# Editing a minibinder against a C-type lysozyme inhibitor domain-containing protein

The starting design was a 92-residue helical minibinder, set against the strands of a C-type lysozyme inhibitor domain-containing protein from an unclassified Roseococcus. Every structure and binding outcome described here came from computation, not experiment.

Target sequence, possibly one domain of the protein: MMKHVFAAMLVFGTASAAQAQQSCLGPDRLAVQYAQTRPGSGGTWNYVARIANSSMQPIRFDVRFQMVNAQPNRDIYSTQTLNSRTFREYILANGTAIVDGTRITGNTRLICR

Starting design: QEDEDEELSIEELALLLRFYEIYDRLTEEAAAQAPGGEYELPSDSEFFEAARREFPDFSAAQIRRYIRRFRRFQARIGFQGFEAALRERLRQ

Here is the predicted structure of the unmutated complex.
Amino acid sequence: MMKHVFAAMLVFGTASAAQAQQSCLGPDRLAVQYAQTRPGSGGTWNYVARIANSSMQPIRFDVRFQMVNAQPNRDIYSTQTLNSRTFREYILANGTAIVDGTRITGNTRLICR
Amino acid sequence: QEDEDEELSIEELALLLRFYEIYDRLTEEAAAQAPGGEYELPSDSEFFEAARREFPDFSAAQIRRYIRRFRRFQARIGFQGFEAALRERLRQ
Repeated sequence: MMKHVFAAMLVFGTASAAQAQQSCLGPDRLAVQYAQTRPGSGGTWNYVARIANSSMQPIRFDVRFQMVNAQPNRDIYSTQTLNSRTFREYILANGTAIVDGTRITGNTRLICR
Repeated sequence: QEDEDEELSIEELALLLRFYEIYDRLTEEAAAQAPGGEYELPSDSEFFEAARREFPDFSAAQIRRYIRRFRRFQARIGFQGFEAALRERLRQ
């Protein structure tokens, strides 16, 4: 194993720091597990995230998404609840381009409620 | 602390990617019924049993050790960061 971890292997972004401040967030609690681009209607693209609650308690949260040239899905702007040890897939936005899942995740903000 | 460090060889990363793929397959199978529903995450026993089928030559202790390592690594860089890092190293 190399001591030199590439900068590309390190997660960049102020969003990561902001989400680390909240007590409900984390891989053993509320997190985006996976995100991807899927086909949308009319030749557009849906940006989808699997958001999971890996904790033993229900978690209430808001989800927000913002990216250039993407229309956020406002239907999910109401407060969400995930029960203990469950997940849901969310359509976060619709856009005109295929976007890498790590970029989708980086533009997703989870807010503990 | 028995788990050595957070630096992993290419072989260890490839193995952890296979564990990620097992877990992801189980979650996709759970969600296949309808988009937008709320589904249970794979139980510890479901993940262990699926890993046991994938790695019949591994002992139970080895499988549990790799599942623990998977969870710690997932915590640092997330599933897709984990996959991207491995695929980039394998291209080199």

The binder rested on three main patches. In its first helix, D24 formed a salt bridge with target R50, T27 hydrogen bonded to the same arginine, and T27 and A31 lay against target F87. In the following loop, binder Y39 and L41 made backbone hydrogen bonds with target F87 and R85, while E38 reached target L82, N83, T86 and R88. In the fourth helix, binder F79 and Q80 met the target strand running from Q33 to A35.

## E to A at position 38

Changing E to A at position 38 was predicted to diminish binding. This loop glutamate had packed against target L82, hydrogen bonded to N83 and T86, and paired its charge with R88. Alanine, with only a methyl side chain, kept no lasting contact, and the binder adopted a different pose. The starting design remained the running best.

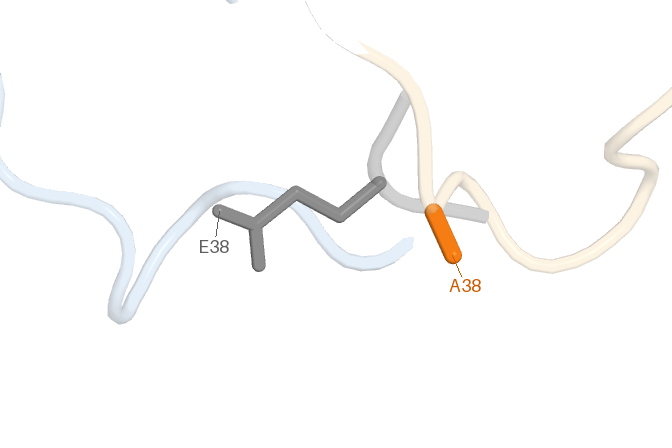
E to A at position 38, with the old binder laid onto the new pose, the old side chain gray and the new one orange; target residues, blue in close-ups, are too distant to appear here. In every panel, a dashed line is a polar contact in that particular model; a bond that most other predictions lack is treated as absent in the text.

## T to D at position 27 and Q to N at position 80

Together, T to D at position 27 and Q to N at position 80 were expected to reduce affinity sharply. Binder T27 had touched target R50 and F87, while Q80 had packed against target Y34 and G101 and bonded to the backbone of A35. The variant could not be placed reliably on the target, so there were no new contacts to interpret, and neither edit could be blamed alone.

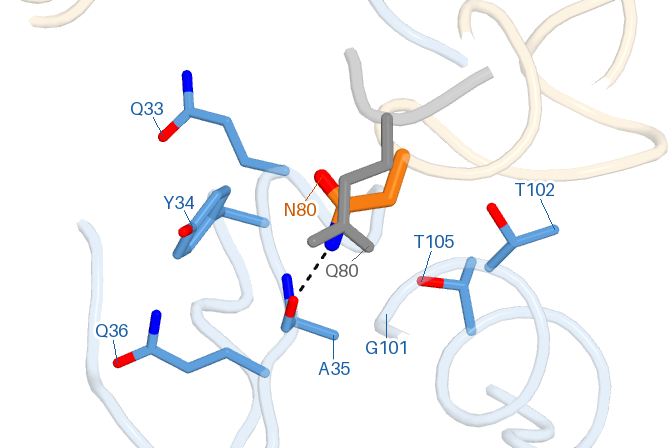
Q to N at position 80, with target Q33 to Q36, G101, T102 and T105.

## G to A at position 36 and E to H at position 38

A variant with G to A at position 36 and E to H at position 38 was expected to hurt binding badly. Binder G36 had only grazed target R88 and E89, and no dependable pose emerged after the edits. Alanine may have restricted the loop, or histidine, lacking a negative charge, may have fitted poorly beside target R88. Both edits were dropped.

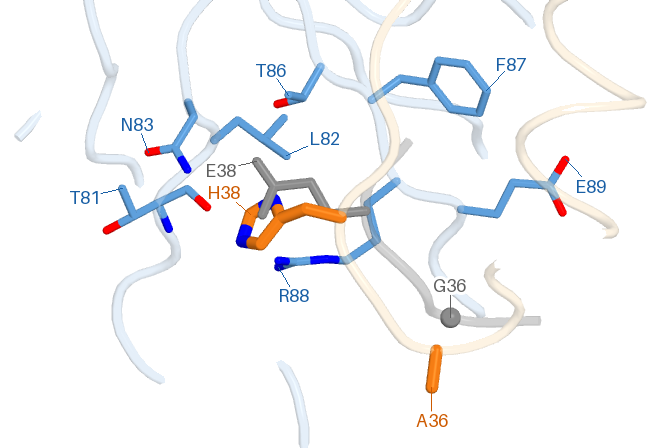
G to A at position 36 and E to H at position 38, with target T81 to N83 and T86 to E89.

## Y to V at position 39

The edit Y to V at position 39 was predicted to boost binding, and this variant became the running best. Like tyrosine, valine packed against target F87 and shared a backbone hydrogen bond with it. Elsewhere, binder T27 lost its hydrogen bond to target R50, so the contacts did not explain the gain. One possibility is that a beta-branched residue suited the extended backbone needed to pair with a target strand.

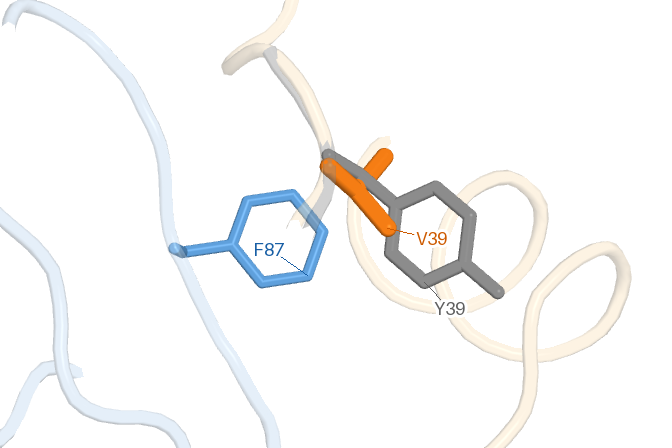
Y to V at position 39, beside target F87.

## E to A at position 38 and Q to A at position 74

Combining E to A at position 38 with Q to A at position 74 left predicted binding about the same. Binder A38 gave up the glutamate's polar bonds and merely brushed target L82, F87 and R88. Position 74, in the third helix, was peripheral before and after. Since A38 alone had hurt the starting design, its cost apparently depended on context, perhaps on V39 or A74. The running best was unchanged.

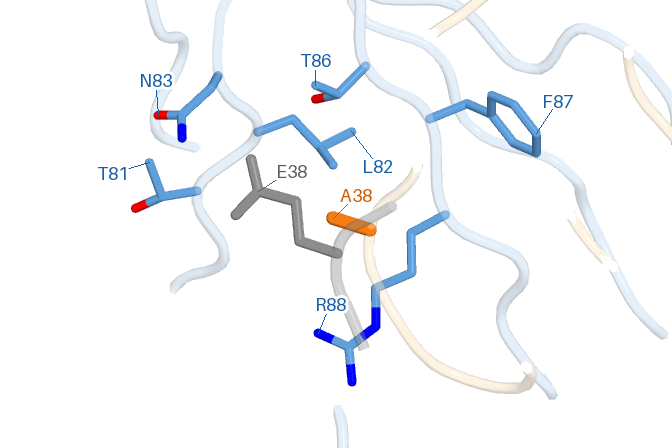
E to A at position 38, with target T81 to N83 and T86 to R88.

## R to I at position 76

Changing R to I at position 76 was expected neither to help nor to hurt. The arginine, in the binder's third helix, had made no stable contact. The pose shifted, but isoleucine only skimmed target L10 and F12, probably burying too little surface to matter. It was not kept.

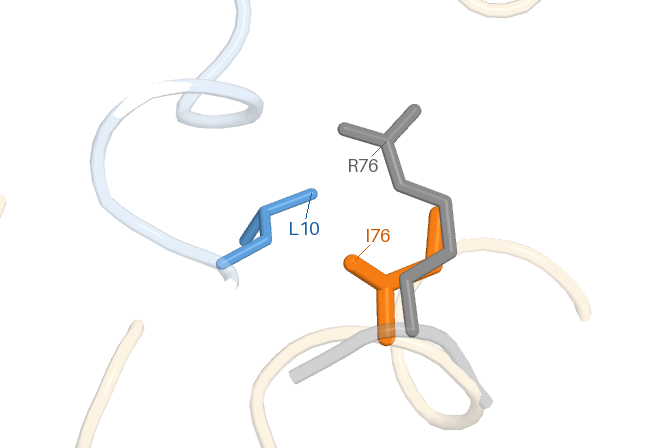
R to I at position 76 near target L10, with the old binder laid onto the new pose.

## E to N at position 38 and E to S at position 83

The pair E to N at position 38 and E to S at position 83 was expected to reduce affinity. Shorter and neutral, binder N38 lost the hydrogen bonds to target N83 and T86 and the salt bridge with R88. Binder position 83, in the fourth helix, held no lasting contact in either form. That made the loop edit the likelier cause, although the two were not separated.

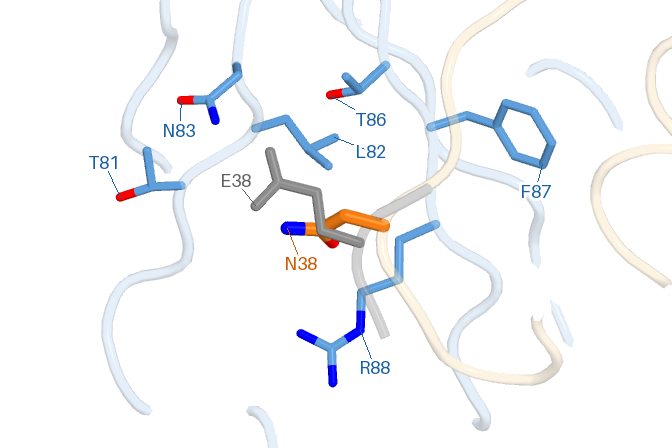
E to N at position 38, with target T81 to N83 and T86 to R88.

## V to N at position 39

With V to N at position 39, predicted affinity was essentially unchanged. Asparagine preserved both the packing against target F87 and the backbone hydrogen bond. A main-chain bond can survive very different side chains, and this result suggested that smaller size than tyrosine mattered more than beta branching. Valine stayed in the running best.

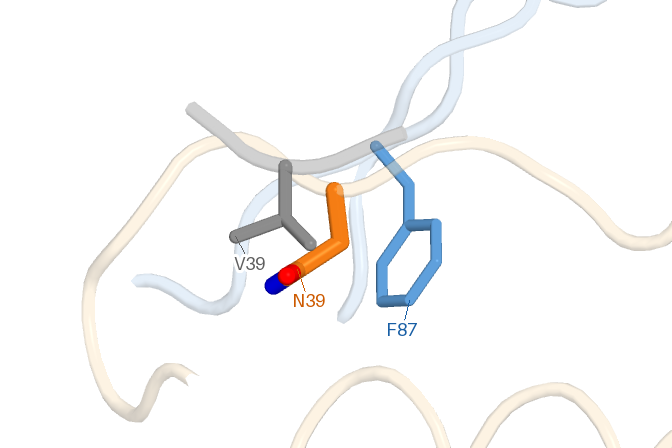
V to N at position 39, beside target F87.

## E to D at position 38

The edit E to D at position 38 was predicted to diminish binding greatly. Aspartate retained the salt bridge with target R88 but, one methylene shorter, lost the contacts with L82, N83 and T86. Charge alone therefore seemed insufficient. The lost contacts were not a full explanation, however, because alanine had also lacked them and was tolerated alongside binder A74.

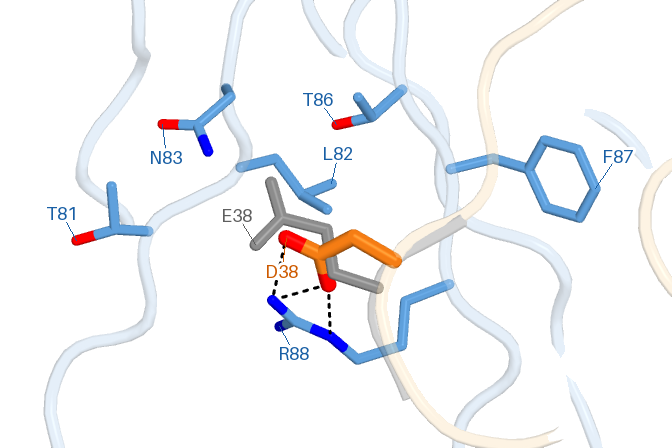
E to D at position 38, with target T81 to N83 and T86 to R88.

## E to P at position 7

Changing E to P at position 7 made no appreciable difference to predicted binding. This binder loop residue had touched target M1 in the starting design but had no persistent partner in the running best. Proline found none either and was not carried forward.

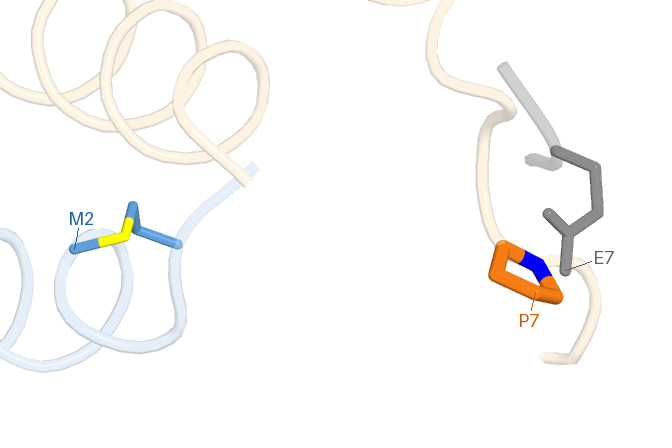
E to P at position 7, near target M2.

## G to S at position 78 and Q to N at position 80

Together, G to S at position 78 and Q to N at position 80 were expected to enhance affinity, giving a new running best. Binder position 78 traded a glancing contact with target P27 for equally light ones with V32 and Q33. Binder N80 kept the hydrogen bond to the backbone of target A35, lost one to T105, and extended its packing from Y34 to A35, G101 and T102.

Next door, binder F79 gained a backbone hydrogen bond with target Q33 and packing against Y34, while binder T27 recovered its bond to target R50. The shorter amide may have let the fourth helix sit closer to the strand, though serine could also have contributed.

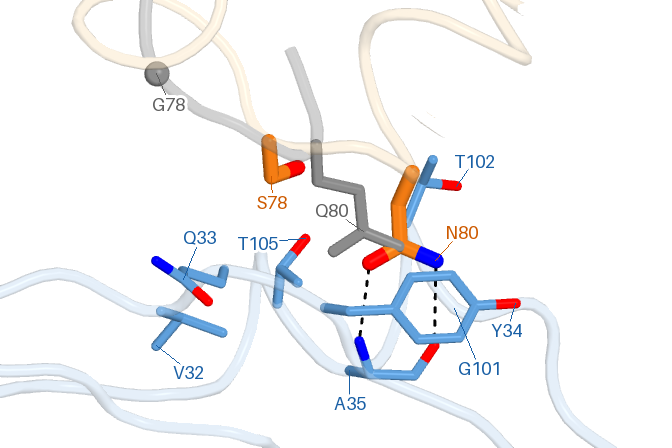
G to S at position 78 and Q to N at position 80, with target V32 to A35, G101, T102 and T105.

## D to P at position 24

The edit D to P at position 24 was expected to hurt binding severely. Proline packed against target Y34 but could not replace the salt bridge with R50. As the pose shifted, that arginine also lost its packing with binder T27 and a salt bridge with binder E28. Proline lacks the amide hydrogen that helical bonding requires, so distortion of the first helix may have compounded the loss of charge.

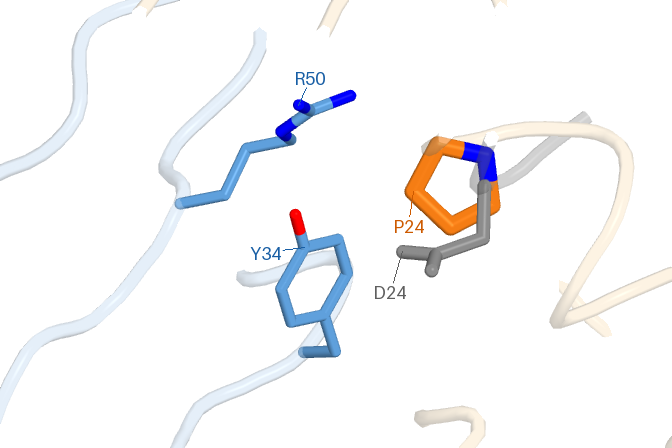
D to P at position 24, with target Y34 and R50.

## D to G at position 24 and Q to R at position 74

A variant carrying D to G at position 24 and Q to R at position 74 was predicted to diminish binding. Glycine scarcely reached target R50, the new arginine only brushed target Q33 and S54, and the pose moved. Binder P42 gained a hydrogen bond from its backbone to target R85. Although the edits were not isolated, both replacements of D24 pointed to its salt bridge as valuable, and the running best retained it.

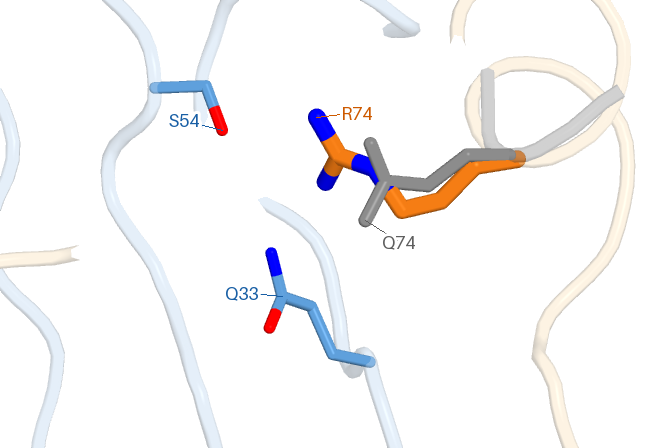
Q to R at position 74 near target Q33 and S54, with the old binder laid onto the new pose.

## L to F at position 41 and P to F at position 42

Introducing L to F at position 41 and P to F at position 42 was expected to reduce affinity substantially. Binder F41 kept all of leucine's partners, including the backbone bond with target R85, while F42 lost proline's faint touch on that residue. The larger changes lay in the first helix, where T27 and E28 lost their polar bonds to target R50 and A31 left target F87. Added bulk or lost proline rigidity may have displaced the helix. Neither edit was kept.

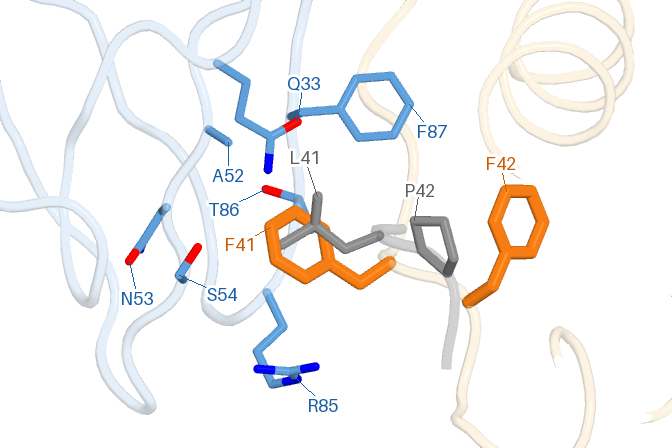
L to F at position 41 and P to F at position 42, with target Q33, A52 to S54 and R85 to F87.

## E to T at position 38 and E to P at position 40

Predicted binding held roughly level with E to T at position 38 and E to P at position 40. Threonine retained only packing against target T86, and position 40 still grazed target R85 to F87. Binder A31 gained contact with target E89, while binder E28 lost its salt bridge with target R50. Proline may have stiffened the loop enough to offset the losses, but the contacts did not settle this. The running best stood.

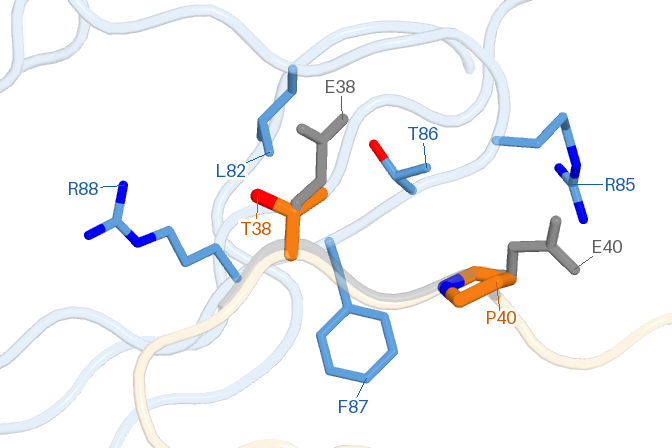
E to T at position 38 and E to P at position 40 near target L82 and R85 to R88, with the old binder laid onto the new pose.

## Y to F at position 20, T to A at position 27 and G to Q at position 81

The combination of Y to F at position 20, T to A at position 27 and G to Q at position 81 was predicted to boost binding and became the running best. Binder A27 lost threonine's hydrogen bond but still packed against target R50 and F87. Neither F20 nor Q81 held a stable contact.

Elsewhere, binder D24 gained packing against target Y34, as did binder A31 against target E89, although binder E28 lost its salt bridge. Alanine and glutamine favor helices more than threonine and glycine do, so steadier helices or closer seating might explain the gain. No single edit could be credited.

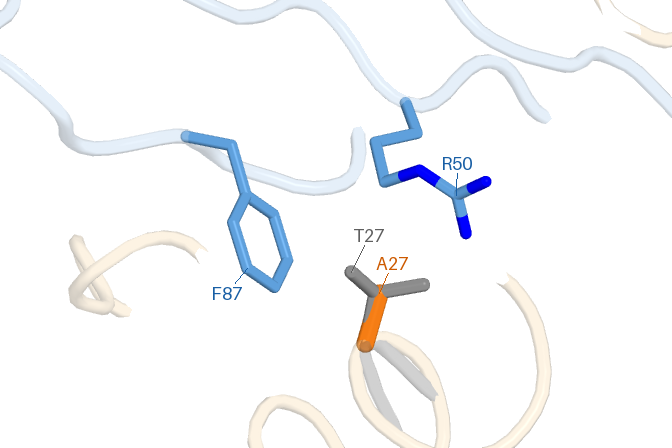
T to A at position 27 beside target R50 and F87, with the old binder laid onto the new pose.

## E to N at position 6

The edit E to N at position 6 was expected to leave affinity much as it was. The backbone of binder E6 had hydrogen bonded to target K3, whereas asparagine only grazed target F6. This terminal loop contact appeared dispensable, and the edit was not adopted.

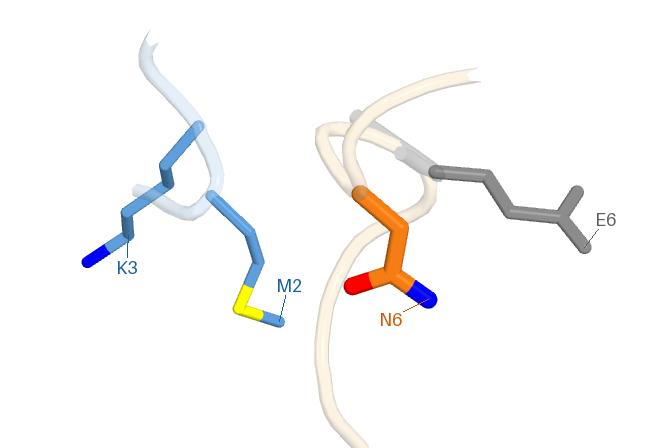
E to N at position 6 near target M2 and K3, with the old binder laid onto the new pose.

## N to Q at position 80

Changing N to Q at position 80 was expected to hurt binding. Glutamine still met target Y34 and G101 and bonded to the backbone of A35, but it lost T102, and binder F79 lost its backbone bond with target Q33. This reversal isolated the benefit of asparagine in this setting and supported the idea that an extra methylene held the neighboring backbone away from the strand.

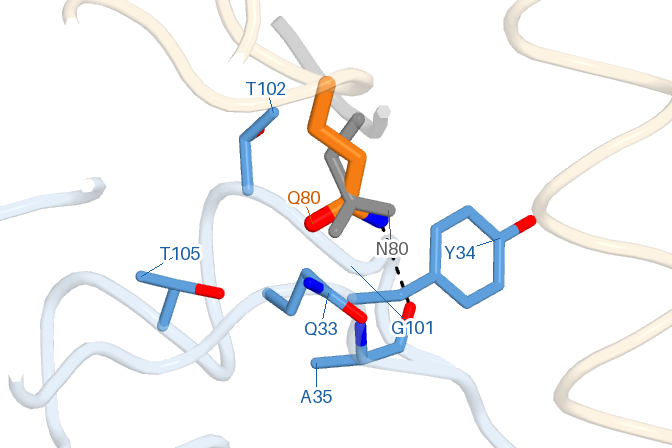
N to Q at position 80, with target Q33 to A35, G101, T102 and T105.

## The final design and what the target favors

The overall best design: QEDEDEELSIEELALLLRFFEIYDRLAEEAAAQAPGGEVELPSDSEFFEAARREFPDFSAAQIRRYIRRFRRFQARISFNQFEAALRERLRQ

It carried Y to F at position 20, T to A at position 27, Y to V at position 39, G to S at position 78, Q to N at position 80 and G to Q at position 81. Together these were predicted to boost binding greatly over the start, with a confidently modelled interface.

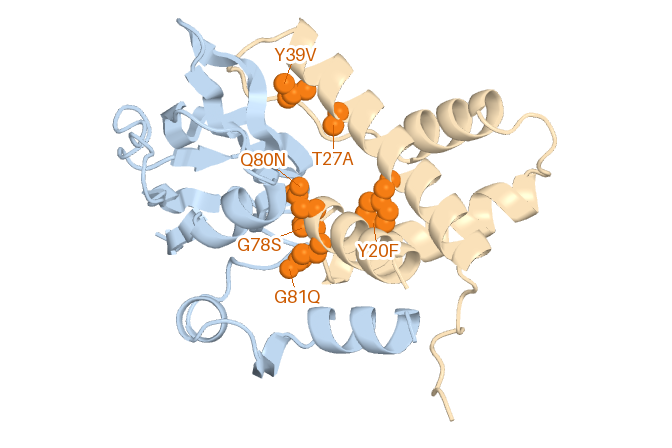
The final complex, with the target pale blue, the binder pale orange and side chains that differ from the start as orange spheres.

The predictions favored a binder that paired its backbone with two target strands and laid a helix across target R50 and F87. On that helix, they favored aspartate at position 24 for the salt bridge, with small, uncharged residues at 27 and 31. Variants with glycine or, especially, proline at 24 fared worse.

In the binder loop, they favored a compact residue such as valine or asparagine at 39, and leucine and proline over paired phenylalanines at 41 and 42. Glutamate was the safest choice at 38, where it reached target N83, T86 and R88 at once. Alanine and threonine were tolerated there only in particular combinations, while variants with aspartate, asparagine or histidine lost ground.

At the fourth helix, the predictions favored F79 against target Y34, followed by a short amide at position 80. Asparagine there went with the backbone bond from binder F79 to target Q33, making the longer glutamine a residue to avoid.